# Designing a minibinder for a pentapeptide repeat protein

Target, a pentapeptide repeat-containing protein from Methylovulum psychrotolerans: MFQYSTKDTANFLLVEIEEAVEGLDLLVLTDDNLRWADLRWIDLRWADLQGANFQVADLQEANLQGANLQGANLQGADLQVANLLGADLQGANLQEGNFRWADLEKADLEKANFTNAKISKYQLSMAKNYNKAILKNLNPP

Starting binder, 68 residues in three helices: MRELYIERAKDLFNRYKETGDRENILTVSIVFFVQFVKDAEATNNNGFTREEILEEFKEILREAVERL

Structure prediction before any mutation:
């Protein structure tokens, strides 16, 4: 049973990854480049994602603990089972997002827009400043 | 910081092993690189050039491969 090792496979990808990041415009995360992206179980703990565009992205099981998501566009994003413990969601667009089983404990929700989001009032109650969020037409799971 | 990104890079290669999706791996790599640049700039008050930051990121990728 012969196969390429994980290391051999990684070496083949390495050149392509290096080329992909060369010359990259740092504003790429605020444009449409992450719309619809598969970011399941990504580790973005404590990341600076201010203003990032994750519209309709798949963030299931993502670890966003402590991340700065101020003003980020997460409209329609799938955040099922995501870890948002202590995340800064101030002013984020979370409309139509799916937060089923997501952990929002201690997340800051001031001015966050949850219109039409799939989220329970219990999940919201675990966060900071949920009384200052926009909570129209919640669709509890 | 360097160890966090080595961990992230290893997860990236394991993600490819799980999915076989080359385009997705390039997308995730871009996300990690942008975060790496932001972290480097926050740590050193913009003392590094973009080229220096890029070379360090490439070295982290290579080290992650060596640790697989």
């Amino acid at each position: 049973m012969f196969q390429y090792s994980t290391k051999d496979t990684a070496n083949f990808l390495l050149v392509e990854i290096e080329e992909a990041v060369e010359g990259l415009d740092l504003l790429v995360l605020t444009d449409d480049n992450l719309r619809w992206a598969d970011l399941r179980w990504i580790d973005l703990r404590w990341a600076d994602l201010q203003g990032a565009n994750f519209q309709v992205a798949d963030l299931q099981e993502a670890n966003l603990q402590g991340a700065n998501l101020q003003g980020a566009n997460l409209q329609g994003a799938d955040l099922q089972v995501a870890n948002l413990l202590g995340a800064d969601l101030q002013g984020a667009n979370l409309q139509e997002g799916n937060f089923r089983w997501a952990d929002l404990e201690k997340a800051d929700l001031e001015k966050a827009n949850f219109t039409n989001a799939k989220i329970s009032k219990y999940q919201l109650s675990m966060a900071k400043n949920y009384n200052k969020a926009i909570l129209k037409n919640l669709n509890p799971p | 910081m360097r160890e966090l990104y080595i961990e992230r890079a290893k997860d990236l290669f394991n993600r490819y092993k799980e999915t076989g999706d080359r385009e997705n791996i390039l997308t995730v790599s871009i996300v990690f690189f942008v975060q790496f640049v932001k972290d480097a700039e926050a740590t050193n008050n913009n003392g590094f050039t973009r080229e220096e930051i890029l070379e360090e990121f490439k070295e982290i990728l290579r080290e992650a491969v060596e640790r697989l």

The target site combines a helical stretch, T6 to E22, with loops from L24 to L49, and mixes hydrophobic and charged side chains. All structures and outcomes here come from computational prediction, and none is measured. Each step changes the parent, meaning the best binder so far.

## Step 1: N24->Q + T27->W + S29->L

On binder helix 2, N24 hydrogen-bonds to the target's D38 backbone, T27 grazes target L34 and A37, and S29 meets target I17. Is the variant predicted to bind more strongly?

Result: No, more weakly, so the parent stays. No reliable pose emerges, leaving no contacts to interpret. Three larger side chains may crowd the interface.

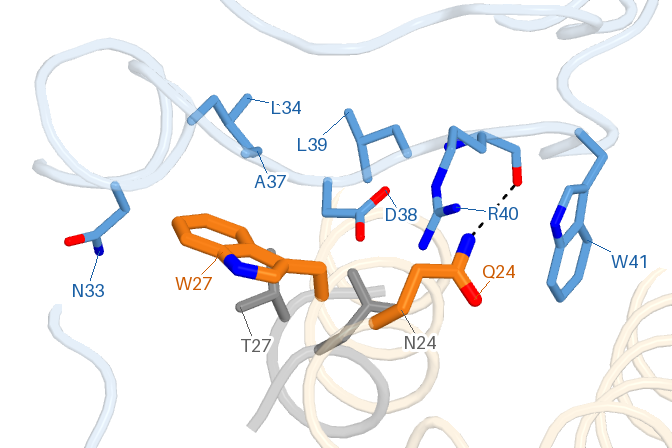
T27->W and N24->Q near target L34, A37 and D38, with old side chains gray, new ones orange and target residues blue. The close-ups each come from a single predicted structure, whose polar contacts are dashed; the text follows the consensus of the predictions, so the two can differ.

## Step 2: L54->K

Consider L54->K in helix 3, where the leucine lies against target E22. Does it raise, lower or preserve predicted binding?

Result: It raises it, and this variant becomes the parent. K54 rests on target V21 and L26 and hydrogen-bonds to the backbone of target E22 and L24. Lysine probably suits this spot because its hydrocarbon stem covers nonpolar groups while its amine reaches backbone oxygens.

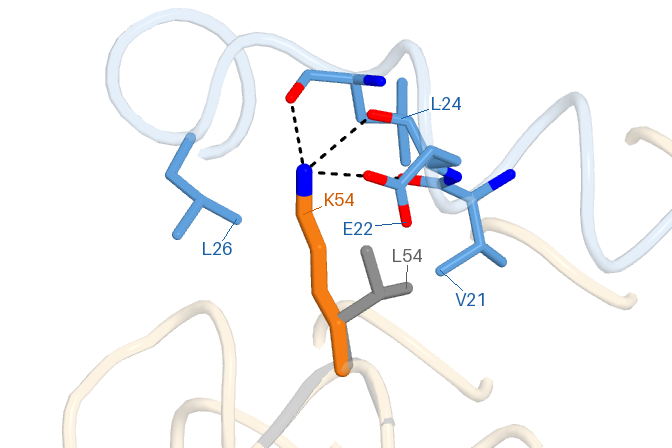
L54->K with target V21, E22, L24 and L26.

## Step 3: V28->Q + V34->K

In helix 2, V28 touches target I42 and V34 touches target L29. In the model, do these changes tighten or loosen the complex?

Result: They tighten it, and both carry forward. Q28 keeps the I42 contact, adds target L39 and hydrogen-bonds to the backbone of target D38 and R40. K34 keeps L29 and bonds to the target's T30 backbone. Either may help by adding hydrogen bonds without giving up packing.

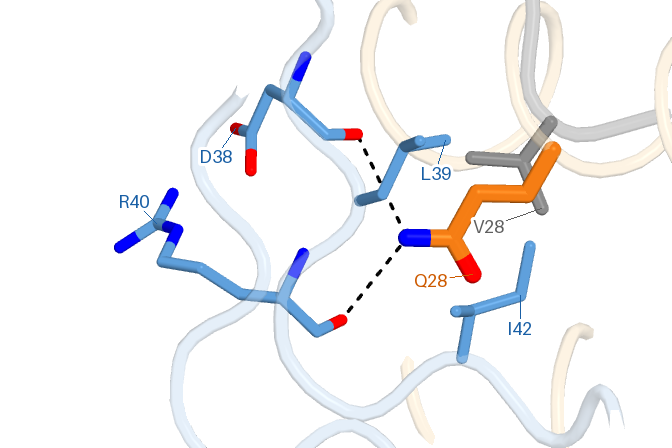
V28->Q with target D38, L39, R40 and I42.

## Step 4: K38->A + R50->K + V65->I

K38 in helix 2 forms a salt bridge with target D31 and bonds to the target's D48 backbone. In helix 3, R50 bonds to the target's L26 backbone and touches L29, while V65 meets target L14. Does the variant gain or lose predicted affinity?

Result: It loses a great deal and is dropped. A38 has no lasting contact, and K50 only leans on target L26. I65 adds target K7, A10 and N11, but the lost polar links at 38 and 50 plausibly matter more.

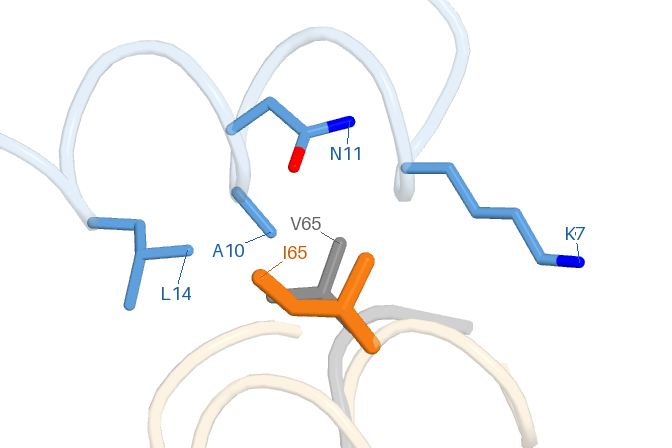
V65->I with target K7, A10, N11 and L14.

## Step 5: L4->K + R8->S + I30->M

In helix 1, L4 touches target W46, while R8 pairs with target D43 and bonds to the backbone of D43 and R45. I30 in helix 2 nestles among target A20, V21 and L24. Is the variant expected to lose affinity?

Result: Yes, a large amount, so the parent stays. K4 trades W46 for the target's R45 backbone, S8 keeps only a hydrogen bond to D43, and M30 loses V21. Serine seems too short to replace arginine, though any of the three could contribute.

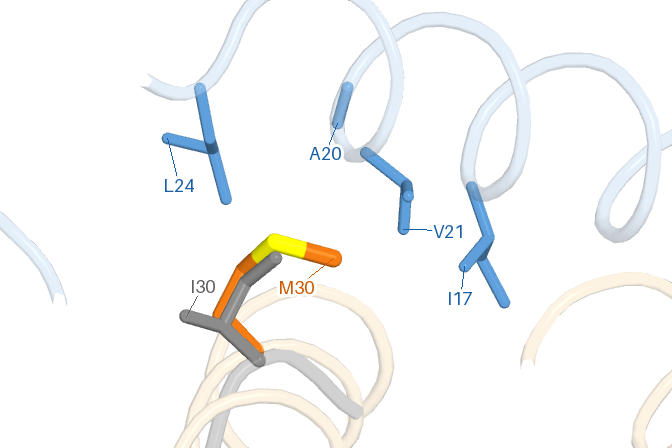
I30->M with target I17, A20, V21 and L24.

## Step 6: R8->Y + L26->I + N46->G

R8 grips the target's D43–R45 loop, L26 in helix 2 covers target E16 and I17, and N46, in a binder loop, has no stable contact. Do these changes reduce predicted affinity?

Result: Yes, it seems to fall sharply, and they are discarded. Y8 merely rests against D43, I26 loses I17, and G46 makes no lasting contact either. Tyrosine's lack of arginine's charge and hydrogen-bonding tip is one likely cost.

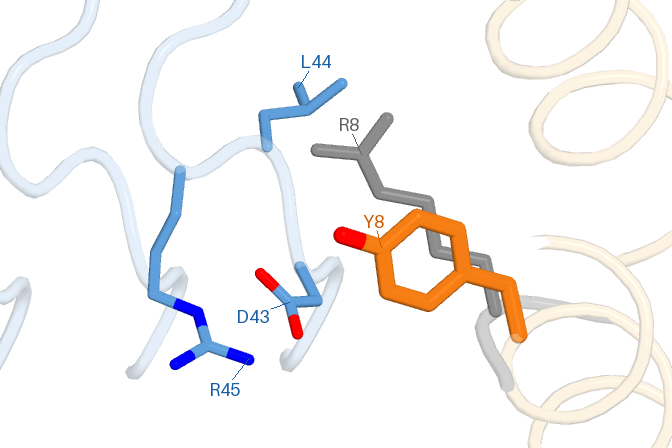
R8->Y with target D43, L44 and R45.

## Step 7: L4->I + R8->A

L4 sits against target W46, and R8 bonds to the same target loop. Is this variant a stronger binder in the model?

Result: No, it is far weaker, and the parent stays. Its pose is too uncertain to read. Every variant lacking R8 has fared badly, which suggests an anchoring role, although none changes R8 alone.

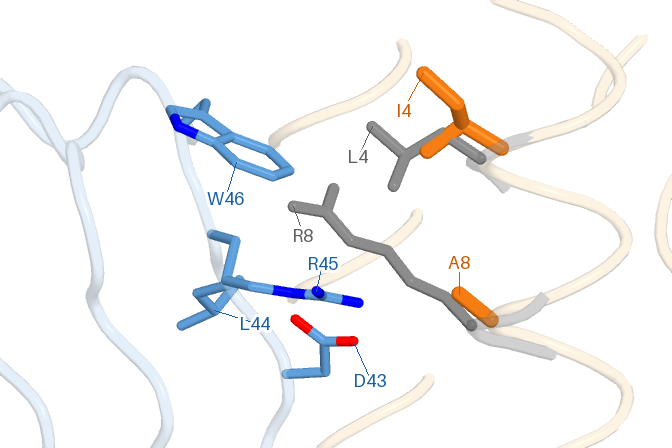
R8->A and L4->I with target D43, L44, R45 and W46.

## Step 8: N24->L + E41->R

Consider two helix 2 positions: N24 bonds to both the backbone and side chain of target D38, while E41 has no regular partner. Do the changes raise, lower or preserve predicted binding?

Result: They lower it and are dropped. L24 touches target D38 and W41, but its side chain cannot hydrogen-bond, a likely cost beside an aspartate. R41 only brushes target L26.

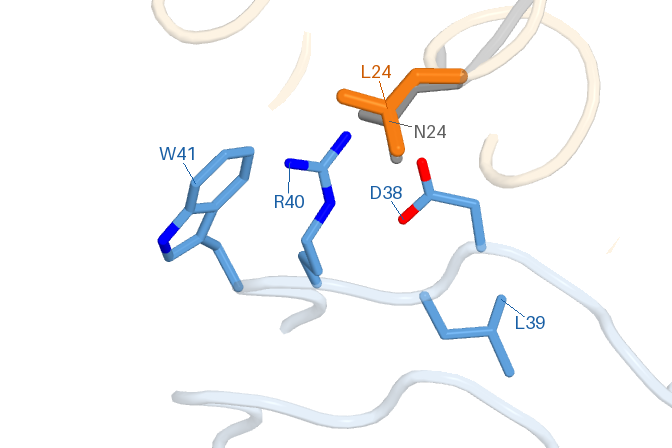
N24->L with target D38, L39, R40 and W41.

## Step 9: T19->R + I30->L

T19 in helix 1 has no stable contact, and I30 fits against target A20, V21 and L24. Does the modelled complex tighten or loosen?

Result: It loosens greatly, so the parent stays. R19 reaches target W41, and L30 keeps isoleucine's partners. Binder K34 slips off target L29, but the contacts do not explain so large a drop.

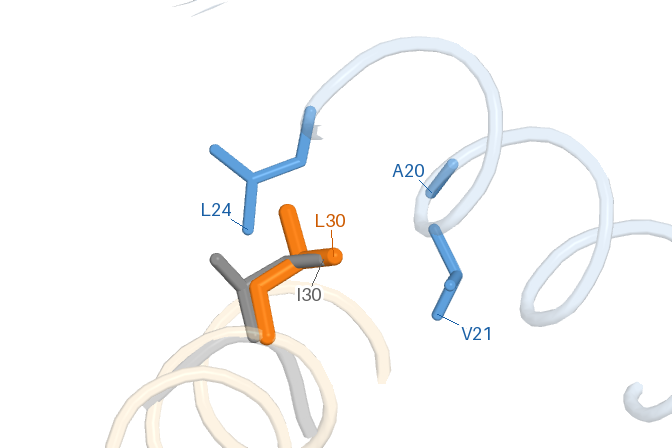
I30->L with target A20, V21 and L24.

## Step 10: D21->E

D21, in the loop after helix 1, forms a salt bridge with target R40 and lies near the like-charged target D38. Does the variant gain or lose predicted affinity?

Result: Neither; affinity is about the same, and the parent stays. E21 has the same attraction and repulsion, so the extra length appears to matter little.

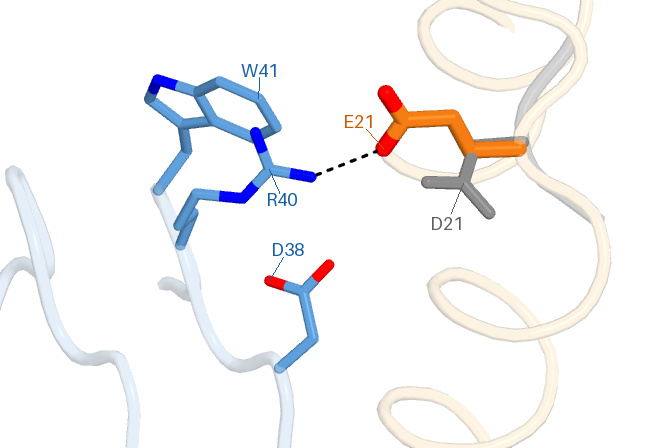
D21->E with target D38, R40 and W41.

## Step 11: K17->L + R22->L

K17 in helix 1 has no lasting partner, while R22 in helix 2 forms a salt bridge with target E16. Is the variant predicted to lose affinity?

Result: No, it gains affinity and becomes the parent. L17 settles against target T6 and T9, L22 touches E16 without the salt bridge, and binder Y16 picks up target F12. Added nonpolar packing along the target helix may outweigh the lost charge pair.

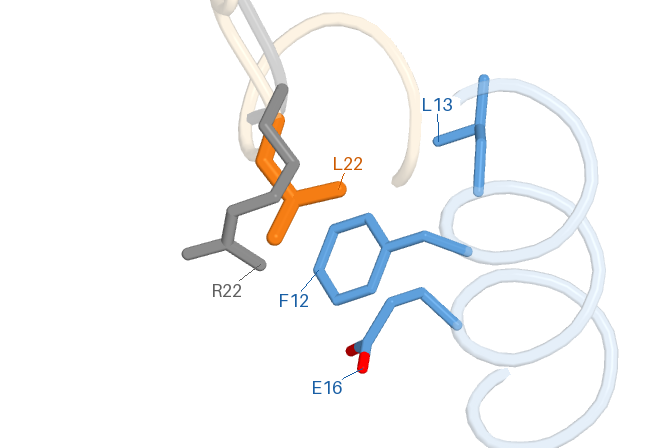
R22->L with target F12, L13 and E16.

## Step 12: N14->R + T19->R + D21->E

N14 and T19 in helix 1 have no steady partners. In this parent, D21 sits near target D38 without bridging to R40. Do these changes reduce predicted affinity?

Result: No, it seems to increase, and all three carry forward. E21 forms a salt bridge with target R40, R19 lies on target W41 despite the like-charged R40 nearby, and R14 has no stable contact. The new contacts may share the credit. Since R19 is tolerated here, I30->L becomes the likelier cause of the drop in step 9, though the parents differ.

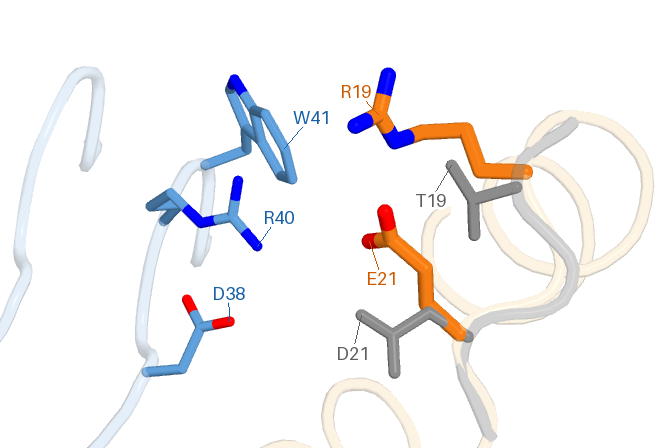
D21->E and T19->R with target D38, R40 and W41.

## Step 13: Y16->G + R50->D

Y16 in helix 1 covers target T9, F12 and L13. R50 touches target L26 and L29 and bonds to the L26 backbone. Is the variant predicted to bind more strongly?

Result: No, more weakly, and it is dropped. G16 only skims target W41, while D50 touches L26 without the hydrogen bond. Both changes remove contacts, and glycine may also destabilize the helix.

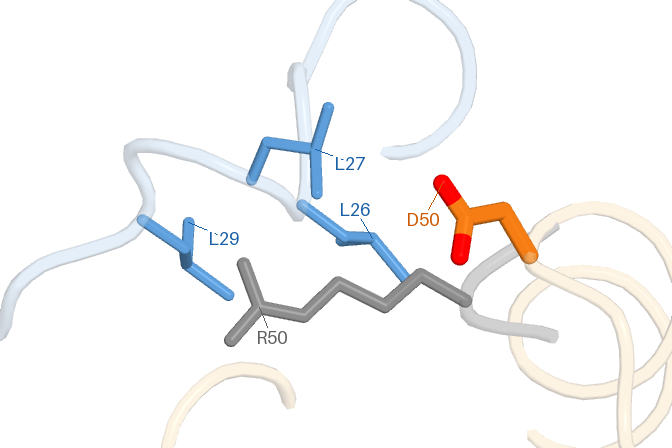
R50->D with target L26, L27 and L29.

## Step 14: L26->I + F33->I

Consider helix 2, where L26 meets target E16 and I17, and F33 spans target V21, L24, L26 and L29. Do the changes raise, lower or preserve predicted binding?

Result: They lower it greatly, so the parent stays. I26 keeps its partners, but I33 loses target L24 and L26, and binder I30 loses target A20 and V21. Isoleucine is probably too small to replace the ring in this hydrophobic patch.

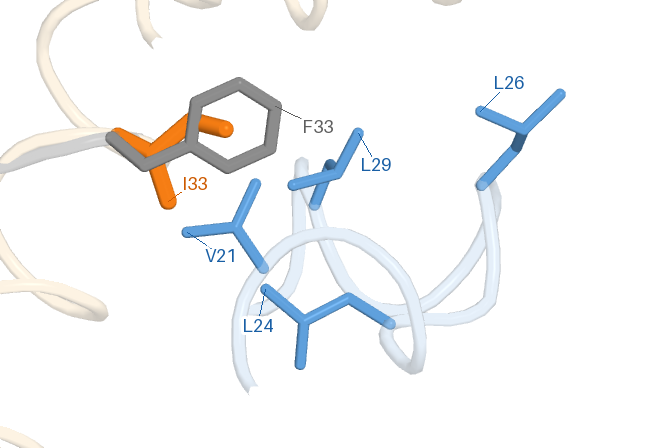
F33->I with target V21, L24, L26 and L29.

## Step 15: K38->E

K38 lies against target D48 and hydrogen-bonds to its backbone. In the model, does this change tighten or loosen the complex?

Result: It loosens it greatly and is discarded. E38 loses the hydrogen bond and puts a negative charge beside D48. Repulsion likely contributes, and alanine's poor showing in step 4 suggests that lysine's own contacts matter too.

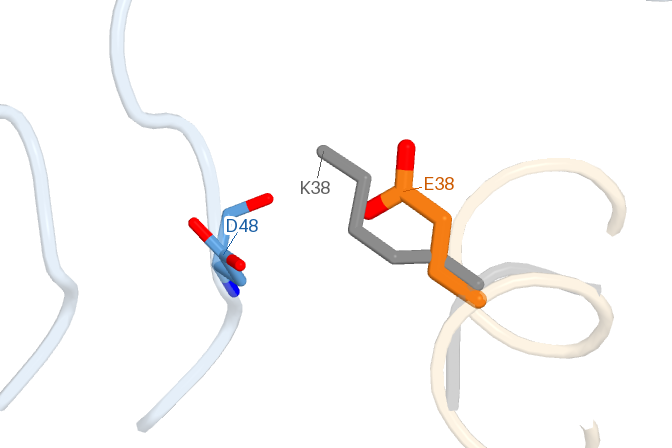
K38->E with target D48.

## Step 16: F13->A + L26->M + T27->N

F13 in helix 1 contacts target A10, L13 and L14. L26 meets target E16 and I17, and T27 grazes target D38 and L39. Does the variant gain or lose predicted affinity?

Result: It loses affinity, so the parent stays. M26 keeps its partners and N27 bonds to the target's D38 backbone, but A13 hardly reaches target L13. The missing ring is a likely cost.

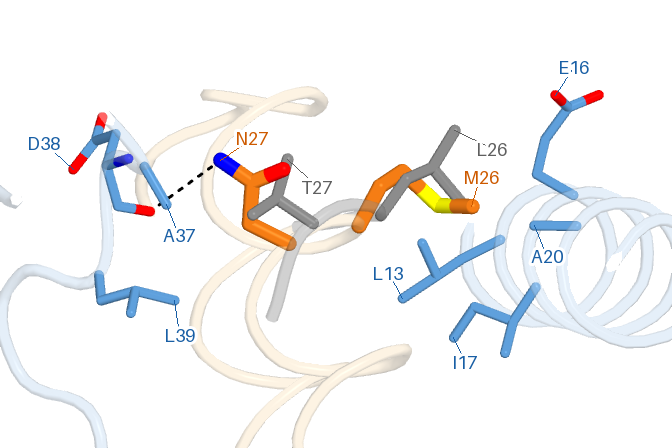
L26->M and T27->N with target E16, I17, D38 and L39.

## Step 17: L17->K + N24->F

L17 rests on target T6 and T9, and N24 hydrogen-bonds to target D38. Is the variant expected to lose affinity?

Result: Yes, and it is dropped. K17 bonds to T6 but loses T9. F24 touches target D38, R40 and W41 without hydrogen bonds, and binder E21 loses its bridge to R40. As in step 8, nonpolar bulk seems a poor substitute for asparagine, though reverting position 17 may also hurt.

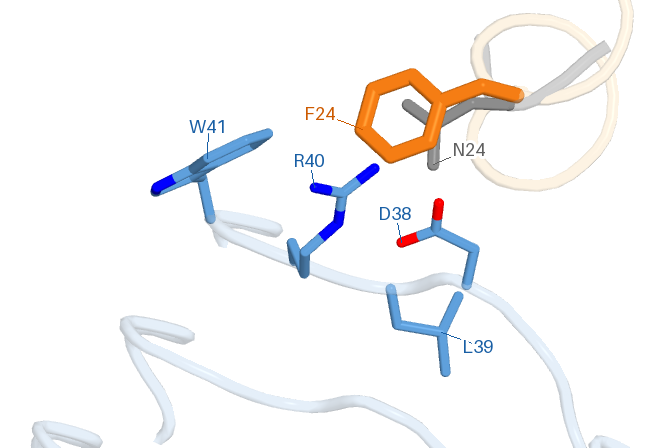
N24->F with target D38, L39, R40 and W41.

## Step 18: F13->H + L26->F

F13 covers target A10, L13 and L14, while L26 covers target E16 and I17. Do these changes reduce predicted affinity?

Result: Yes, it seems to drop steeply, and the parent stays. H13 loses target L14, while F26 keeps its partners. Histidine may be too polar here, or phenylalanine too bulky; the contacts do not settle which.

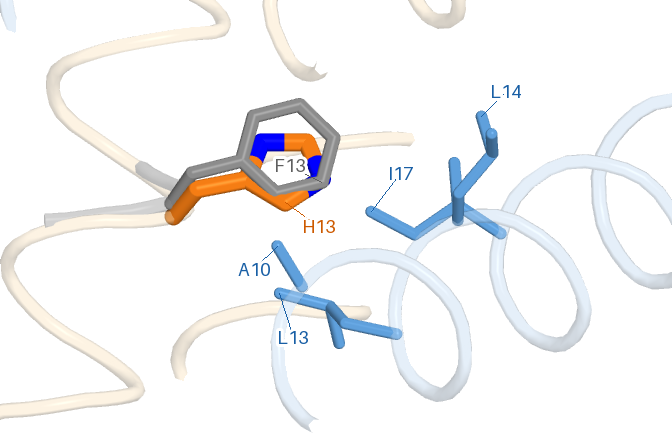
F13->H with target A10, L13, L14 and I17.

## The final design

The best binder comes from step 12: MRELYIERAKDLFRRYLERGELENILTQSIVFFKQFVKDAEATNNNGFTREEIKEEFKEILREAVERL

It carries N14->R + K17->L + T19->R + D21->E + R22->L + V28->Q + V34->K + L54->K. Its interface is modelled with confidence, and its predicted binding is far better than the starting binder's.

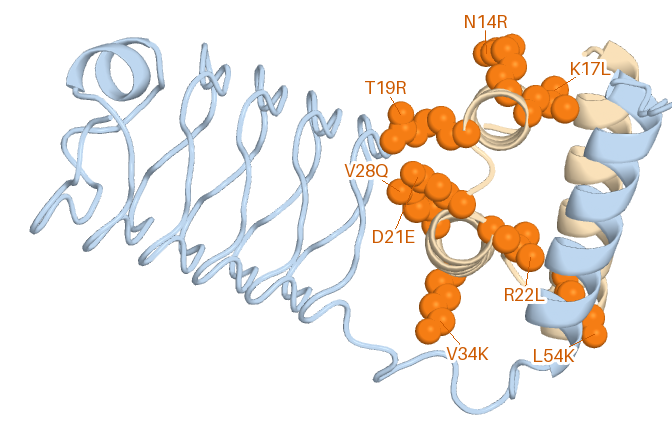
The final complex, with the target pale blue, the binder pale orange and side chains that differ from the start as orange spheres.

## What this target wants

Along the target helix and the leucines after it, the predictions favor close hydrophobic packing: aromatic rings at binder positions 13, 16 and 33, leucine at 17 and 26, and isoleucine at 30.

At the target loops, they favor side chains that hydrogen-bond to the backbone. Binder R8 holds target D43 and R45, N24 and Q28 hold the D38–R40 stretch, K38 holds D48, and R50 holds L26. Lysine is preferred to leucine at 54, beside target E22, and either acid appears to serve at 21, near target R40.

The predictions argue against an acid at 38, replacing R8, nonpolar residues at 24 and shrinking the aromatic side chains. Even conservative swaps at 26 and 30 appear only in variants with weaker predicted binding. Only L54->K, D21->E and K38->E are tested alone, so the other preferences are inferred from grouped changes and modelled contacts.